# A minibinder for a ribonuclease P protein

The starting design is an 87-residue minibinder that rests two helices against the ribonuclease P protein component of Candidatus Peregrinibacteria. Every structure and binding outcome here is a computational prediction, not a measurement.

Target sequence: MEGMSGCATLSSVMDISRLRGRKICSRVLMQGRVWKGKHMMIRWLSGAPRHPAADPKKVAVYVGVLASAKLDKSAVRRNRMRRRCREALRIELKERSVLPTLQLLLSPRSSSLTCDFTDILTDVRSFLSLHGLP

Starting design: DEEYEEYDEEEDEELFAEIMNFMMKFREKIEKNGGLSKEEIEFLQNVLDAAYYFLEQAPGYLNKHPEKKKLLESTFKYLDDYVKQNQ

A model of the two together, with the target as the first chain:
């Protein structure tokens, strides 16, 4: 068992949490605004989710990533697409000092499995630019 | 104590009802008025995405209520076919 010090970024002003719960995720799916990228689609709502465990003062961005069996039947490939998109978002969000409170649902496209990771970063940067986050 | 066997059935029931309510209203409008506007089709697609998500994420609820599962699946197929034919 290896020692972990992966909590070093928890003291930052901006934080990233999971968008949790079928009801909350379904609401973003049905009511969220849609942004379409080359390798993913992002649905989003402003504000924090209505959840007992949520603390809007501590968490600015709530992130879920959906890769259904309709996209790809392989769980391994779906998990890879999810990880690549989630990591790209995490990297780009950490480059910004201020973010609005957002609920995000990322829907990878099949191309996110094999494309260059920098292309996924470019999608995320384009999305954040629309929100005034260069 | 198994988390996957215990879930908030009340929340799932409310979510099922909300999704089905939207889907049934769209079905009724298609059948009575002969179709949906472009904006209505876009919103319907969002509802269908949520319905598909519920089908994947709430098997415990749906397996306990096979009549609801059948209704959701048949209504989803009807509306999904409509959207594909009218894109």
């Amino acid at each position: 068992m290896e020692g972990m010090s992966g909590c070093a970024t928890l003291s930052s002003v901006m934080d990233i949490s999971r968008l949790r719960g079928r009801k909350i995720c379904s609401r973003v799916l049905m009511q969220g605004r849609v942004w379409k990228g080359k390798h993913m689609m992002i649905r989003w709502l402003s504000g924090a989710p209505r959840h007992p465990a949520a603390d809007p003062k501590k968490v600015a961005v709530y992130v879920g990533v959906l890769a259904s069996a309709k996209l790809d039947k392989s769980a391994v490939r779906r998990n890879r697409m999810r990880r690549r998109c989630r990591e790209a978002l995490r990297i780009e969000l950490k480059e910004r000092s201020v973010l609005p409170t957002l609920q995000l649902l990322l829907s990878p496209r099949s191309s996110s499995l094999t494309c260059d990771f920098t292309d996924i970063l470019t999608d995320v940067r384009s999305f954040l630019s629309l929100h005034g986050l260069p | 104590d198994e988390e996957y066997e215990e879930y908030d059935e009340e929340e799932d029931e409310e979510l099922f009802a909300e999704i089905m309510n939207f889907m049934m209203k769209f079905r009724e409008k298609i059948e009575k008025n002969g179709g949906l506007s472009k904006e209505e089709i876009e919103f319907l697609q969002n509802v269908l995405d949520a319905a598909y998500y519920f089908l994947e994420q709430a098997p415990g609820y749906l397996n306990k209520h096979p009549e609801k599962k059948k209704l959701l699946e048949s209504t989803f197929k009807y509306l999904d076919d409509y959207v594909k034919q009218n894109q």

On binder helix 1, D12, E14 and E18 form salt bridges with target R22, K23 and R27, while L15 and I19 lie against target S26 and M30, respectively. Binder helix 2 runs from D49, paired with target R43, to Q57, beside target R22. Along the way, its Y52 and Y53 cover a patch that includes target L29, L66, S68 and K70. All mutations below are in the binder.

## Trial 1

Does combining D49→E, A50→S and A58→D help or hurt?

It is predicted to hurt. In the starting design, D49 pairs with target R43, while the alanines touch target M30 and R22. The variant has no reliable pose. Polar serine may suit the methionine poorly, but any of the mutations could be responsible.

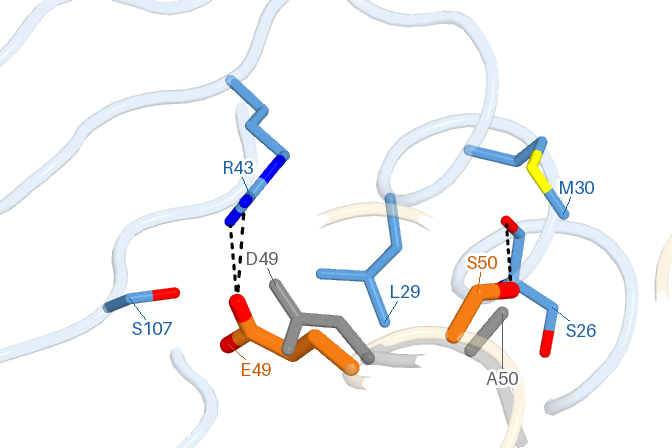
D49→E and A50→S near target M30 and R43, with old side chains gray, new ones orange and target residues blue. These views use one predicted model apiece and draw its polar contacts as dashes; the discussion ignores those that don't recur across predictions.

## Trial 2

Is Q57→V with A58→R beneficial, detrimental or neutral?

Strongly detrimental, by prediction. Both original residues contact target R22, Q57 partly through a backbone hydrogen bond. The variant cannot be placed confidently. Repulsion between arginines could contribute, as could valine's poor fit in a helix.

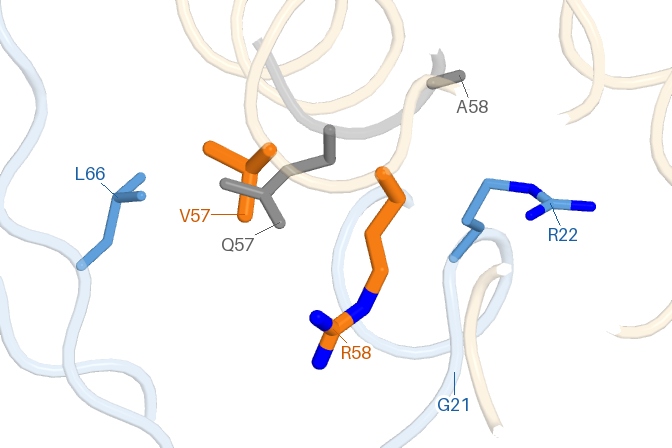
Q57→V and A58→R with target G21, R22 and L66.

## Trial 3

True or false: E14→D with E56→M weakens binding.

True, according to the prediction. E14 pairs with target K23, and E56 hydrogen-bonds to the backbone of target A69. Aspartate has less reach and methionine is a poor hydrogen-bond partner, but with the pose uncertain, neither explanation can be checked.

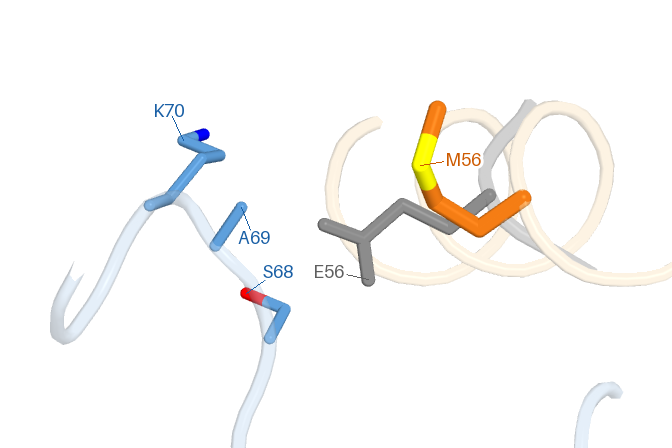
E56→M beside target S68, A69 and K70.

## Trial 4

What is the expected outcome of D49→Q, E56→S and A58→S relative to the running best?

Binding is likely impaired, and no dependable pose emerges. Glutamine cannot reproduce D49's salt bridge to target R43, and S56 may fall short of target A69. Shedding two negative charges could also reduce attraction to this basic surface.

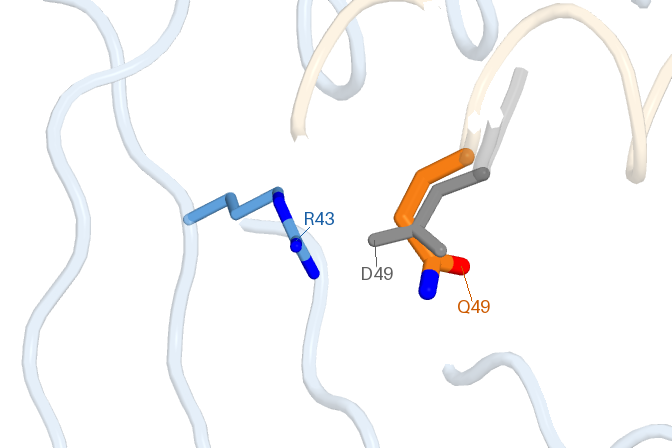
D49→Q beside target R43.

## Trial 5

How would you describe the impact of A50→L on binding?

Very negative, most likely. Alanine's methyl group sits against target M30, and leucine leaves the binder without a convincing placement. This lone mutation suggests that there is too little room for a larger side chain, even a hydrophobic one.

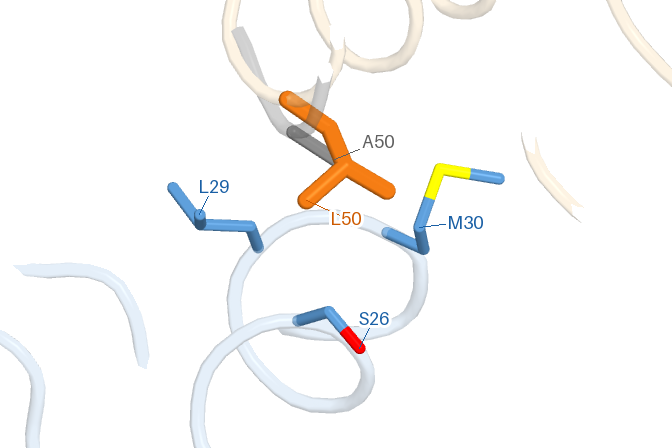
A50→L with target S26, L29 and M30.

## Trial 6

Is the variant with D12→W, D49→M and A58→Y an improvement or a regression?

A large predicted regression. It removes the acids that pair with target R22 and R43, and puts a bulky ring where A58 touches that same R22. The pose becomes unreliable, and the mutations' effects cannot be separated.

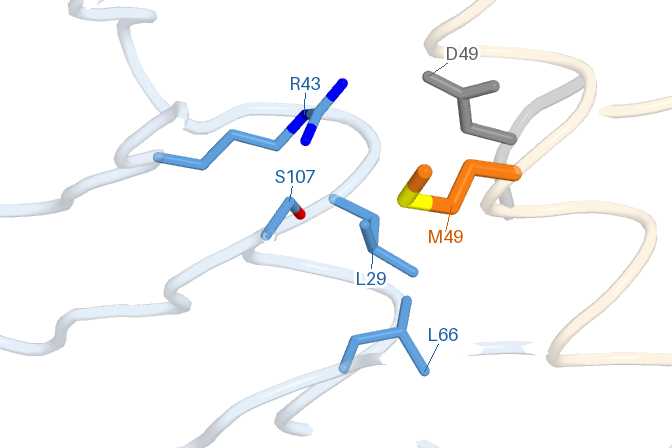
D49→M among target L29, R43, L66 and S107.

## Trial 7

Does N46→G, in helix 2, help or hurt?

It helps greatly in the prediction, and this variant becomes the running best. Asparagine and glycine both only graze target L29, M30 and R43. The gains appear elsewhere: binder Y7 hydrogen-bonds to the backbone of target K23, binder F22 meets target M30, and binder E42 pairs with target K36. Glycine usually destabilizes helices, but removing the side chain may let this one settle better against the target.

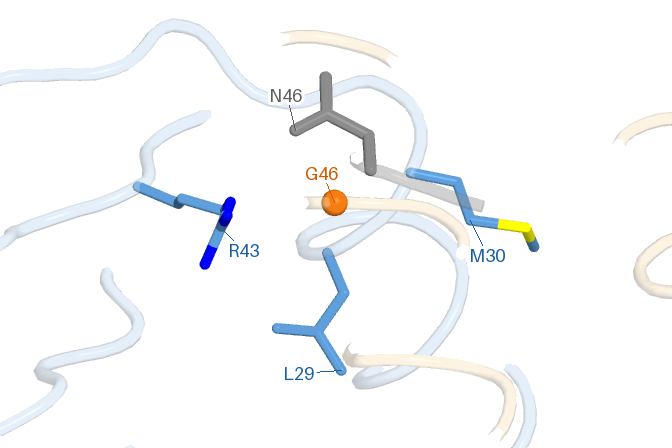
N46→G facing target L29, M30 and R43.

## Trial 8

Which label fits Y7→K, F43→K and E56→K together: beneficial, detrimental or neutral?

Neutral, as modelled, so the running best stands. Y7 gives up backbone hydrogen bonds to target R22 and K23, F43 its faint contact with target M30, and E56 its bond to target A69. None of the lysines finds a steady partner. The pose shifts, and new contacts, binder E18 with target R27 and binder Y53 with target S68, may compensate.

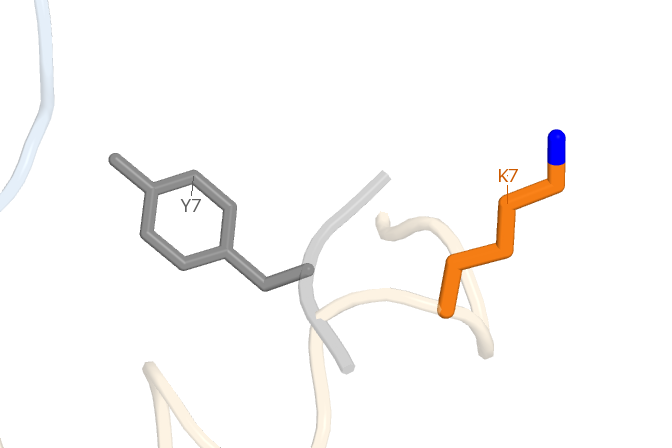
Y7→K, with the old binder laid onto the new pose and no target residue close enough to draw.

## Trial 9

True or false: D12→W makes the design a weaker binder.

True, it is predicted to be much weaker. Tryptophan cannot replace aspartate's salt bridge to target R22, and the pose becomes uncertain. That charge pair appears to be an anchor, and its loss may also account for trial 6.

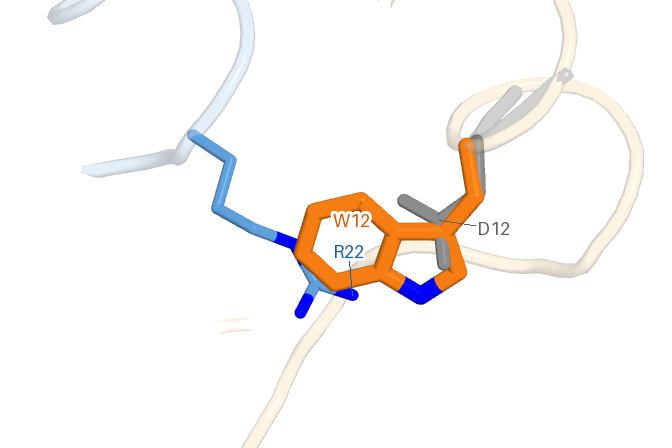
D12→W beside target R22, with the variant laid onto the earlier design's pose.

## Trial 10

How is E18→D expected to compare with the running best?

It likely binds less well. E18 lies against target M30, whereas aspartate makes no lasting contact, and binder Y7 loses its hydrogen bond to target K23. The charge is unchanged, so glutamate's extra length seems to matter here.

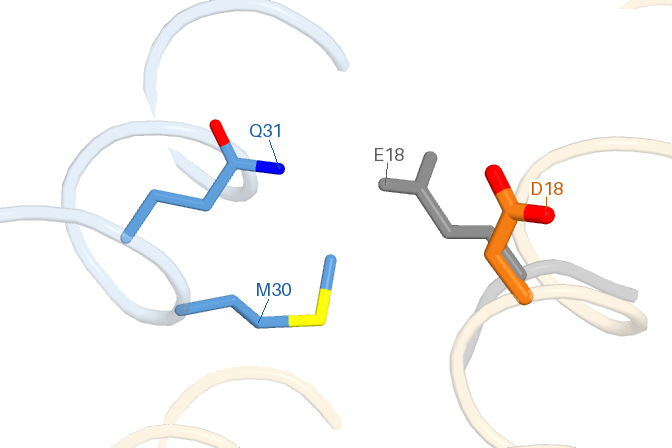
E18→D near target M30 and Q31.

## Trial 11

What impact does D12→Q with L15→Q have on binding?

A strongly negative one, most likely, with no trustworthy pose. Neutral glutamine cannot form D12's salt bridge to target R22. L15, which nestles against target R22, K23 and S26, turns polar too, though its share of the loss is unknown.

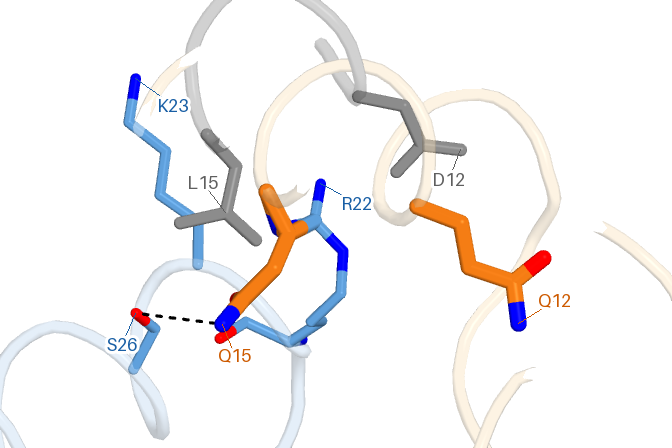
D12→Q and L15→Q with target R22, K23 and S26.

## Trial 12

In terms of binding, is E42→D with Y52→Q an improvement or a regression?

A large regression in the model. E42's salt bridge to target K36 disappears. Y52's ring lies across target S68 and K70, while glutamine only brushes that lysine. Binder Y7 also loses its bond to target K23, and a new salt bridge from binder D1 to target R18 apparently cannot offset these losses.

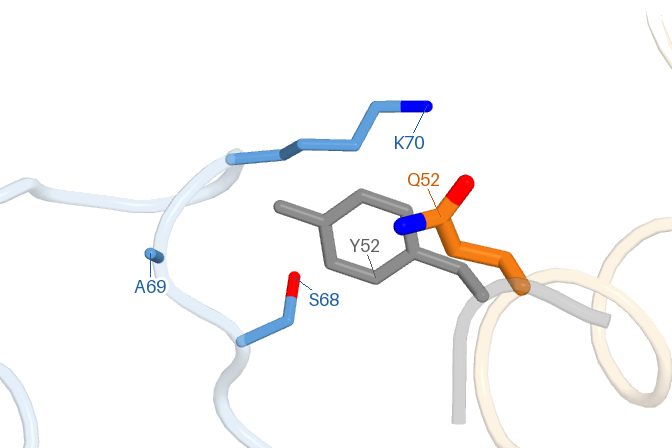
Y52→Q beside target S68, A69 and K70.

## Trial 13

Do E3→L, A50→V and E56→M together help or hurt?

They are predicted to hurt badly, leaving the pose unresolved. E3 has no steady partner, and E56's hydrogen bond already looks dispensable from trial 8. Suspicion falls on A50, tucked against target S26, L29 and M30, where branched valine may crowd the interface as leucine seems to.

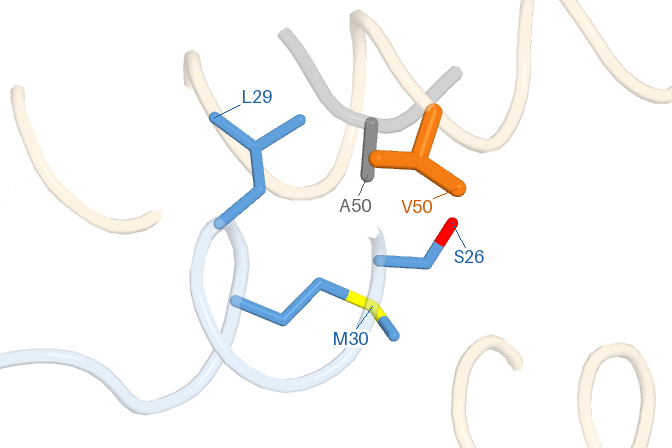
A50→V against target S26, L29 and M30.

## Trial 14

Would you call E42→D with F43→R beneficial, detrimental or neutral?

Beneficial, by prediction, and both mutations carry forward. D42 keeps the salt bridge to target K36. Where F43 only skims target M30, the new arginine hydrogen-bonds to the backbone of target M30, Q31 and G32, plausibly because its long side chain can reach exposed carbonyls. Neither mutation is tested alone, but D42's success here makes Y52→Q the likelier culprit in trial 12.

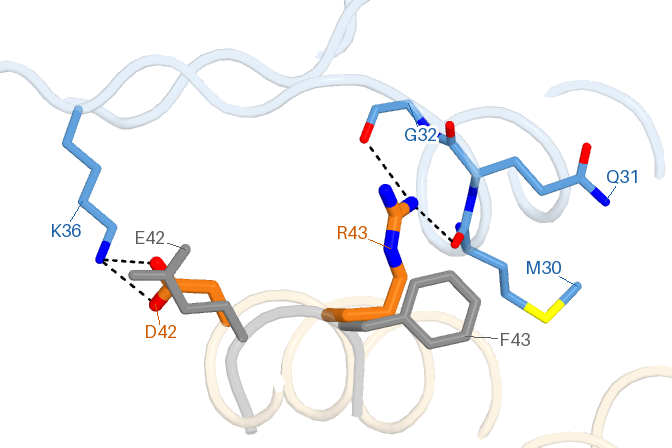
F43→R and E42→D with target M30, Q31, G32 and K36.

## Trial 15

True or false: E3→D, D49→M and F76→Y together weaken binding.

False, predicted binding strengthens, and all three join the running best. M49 gives up the salt bridge to target R43 but keeps touching target L29 and reaches L66, a hydrophobic pair that suits methionine. On helix 4, Y76's added hydroxyl turns a glancing contact with target K70 into a hydrogen bond. D3 has no steady partner, while binder D42 gains packing against target V34, K36 and M41. The credit cannot be divided among the mutations.

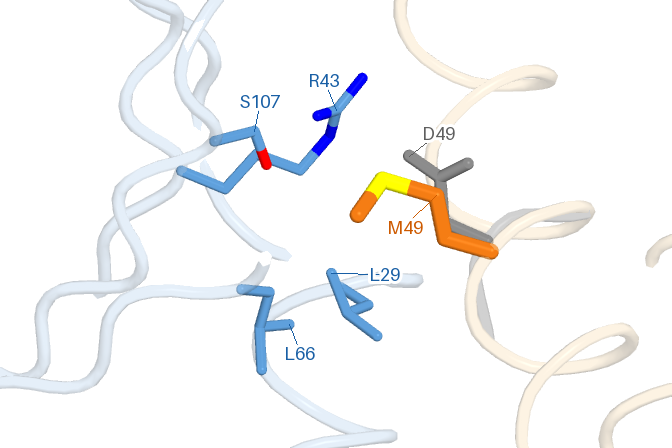
D49→M with target L29, R43, L66 and S107.

## Trial 16

What outcome is expected for M49→F relative to the running best?

Binding is likely impaired. Phenylalanine still touches target L29 but trades target L66 for R43, and binder D42 loses contact with target M41. A flexible chain probably fits this spot better than a rigid ring.

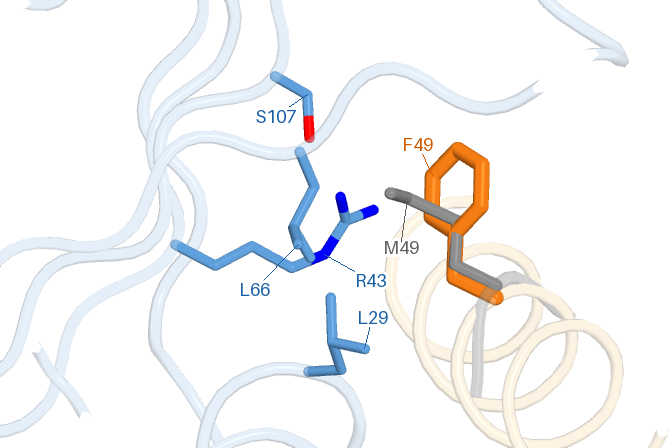
M49→F among target L29, R43, L66 and S107.

## Trial 17

How would you describe the impact of E18→D with F22→R?

Negligible, most likely, so neither is kept. D18 loses glutamate's hydrogen bond to target Q31 and most of its contact with target M30. The new arginine touches both, whereas F22 touches only Q31. This may offset the shortening that hurts in trial 10, although the background design also differs.

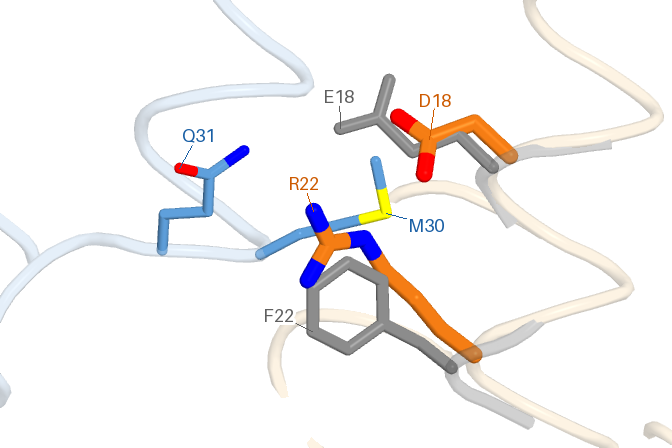
F22→R and E18→D beside target M30 and Q31.

## The final design

The overall best comes from trial 15 and carries E3→D, E42→D, F43→R, N46→G, D49→M and F76→Y. Its modelled interface is confident, and it is predicted to bind far better than the starting design.

Final design: DEDYEEYDEEEDEELFAEIMNFMMKFREKIEKNGGLSKEEIDRLQGVLMAAYYFLEQAPGYLNKHPEKKKLLESTYKYLDDYVKQNQ

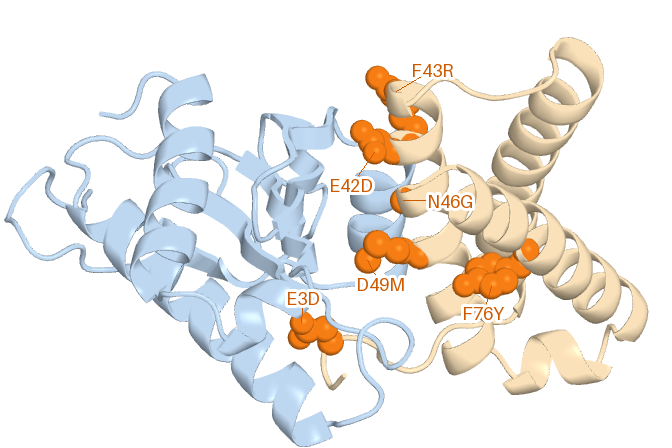
The whole final complex, with the target pale blue, the binder pale orange and side chains that differ from the start as orange spheres.

## What this target wants

The predictions favor a closely fitted hydrophobic center ringed by acids. Binder D12, E14, D42 and D80 pair with target R22, K23, K36 and K70, respectively, and D12 has the clearest support.

Around target L29, M30 and L66, they favor glycine at binder position 46, alanine at 50 and flexible methionine at 49, with I19 and V47 adding hydrophobic contact. Binder L15 lies against target R22, and E18 is long enough to reach target M30 and Q31. Binder tyrosines 52, 53 and 76 cover the stretch from target L66 to K70. Arginine at binder position 43 arrives with a gain, though its backbone bonds are not among the final model's main contacts.

The predictions argue against removing the binder's charge at 12, enlarging 50, placing a ring at 49 or shortening 18 on its own. Less directly, they caution against losing the ring at 52 or making 58 bulky.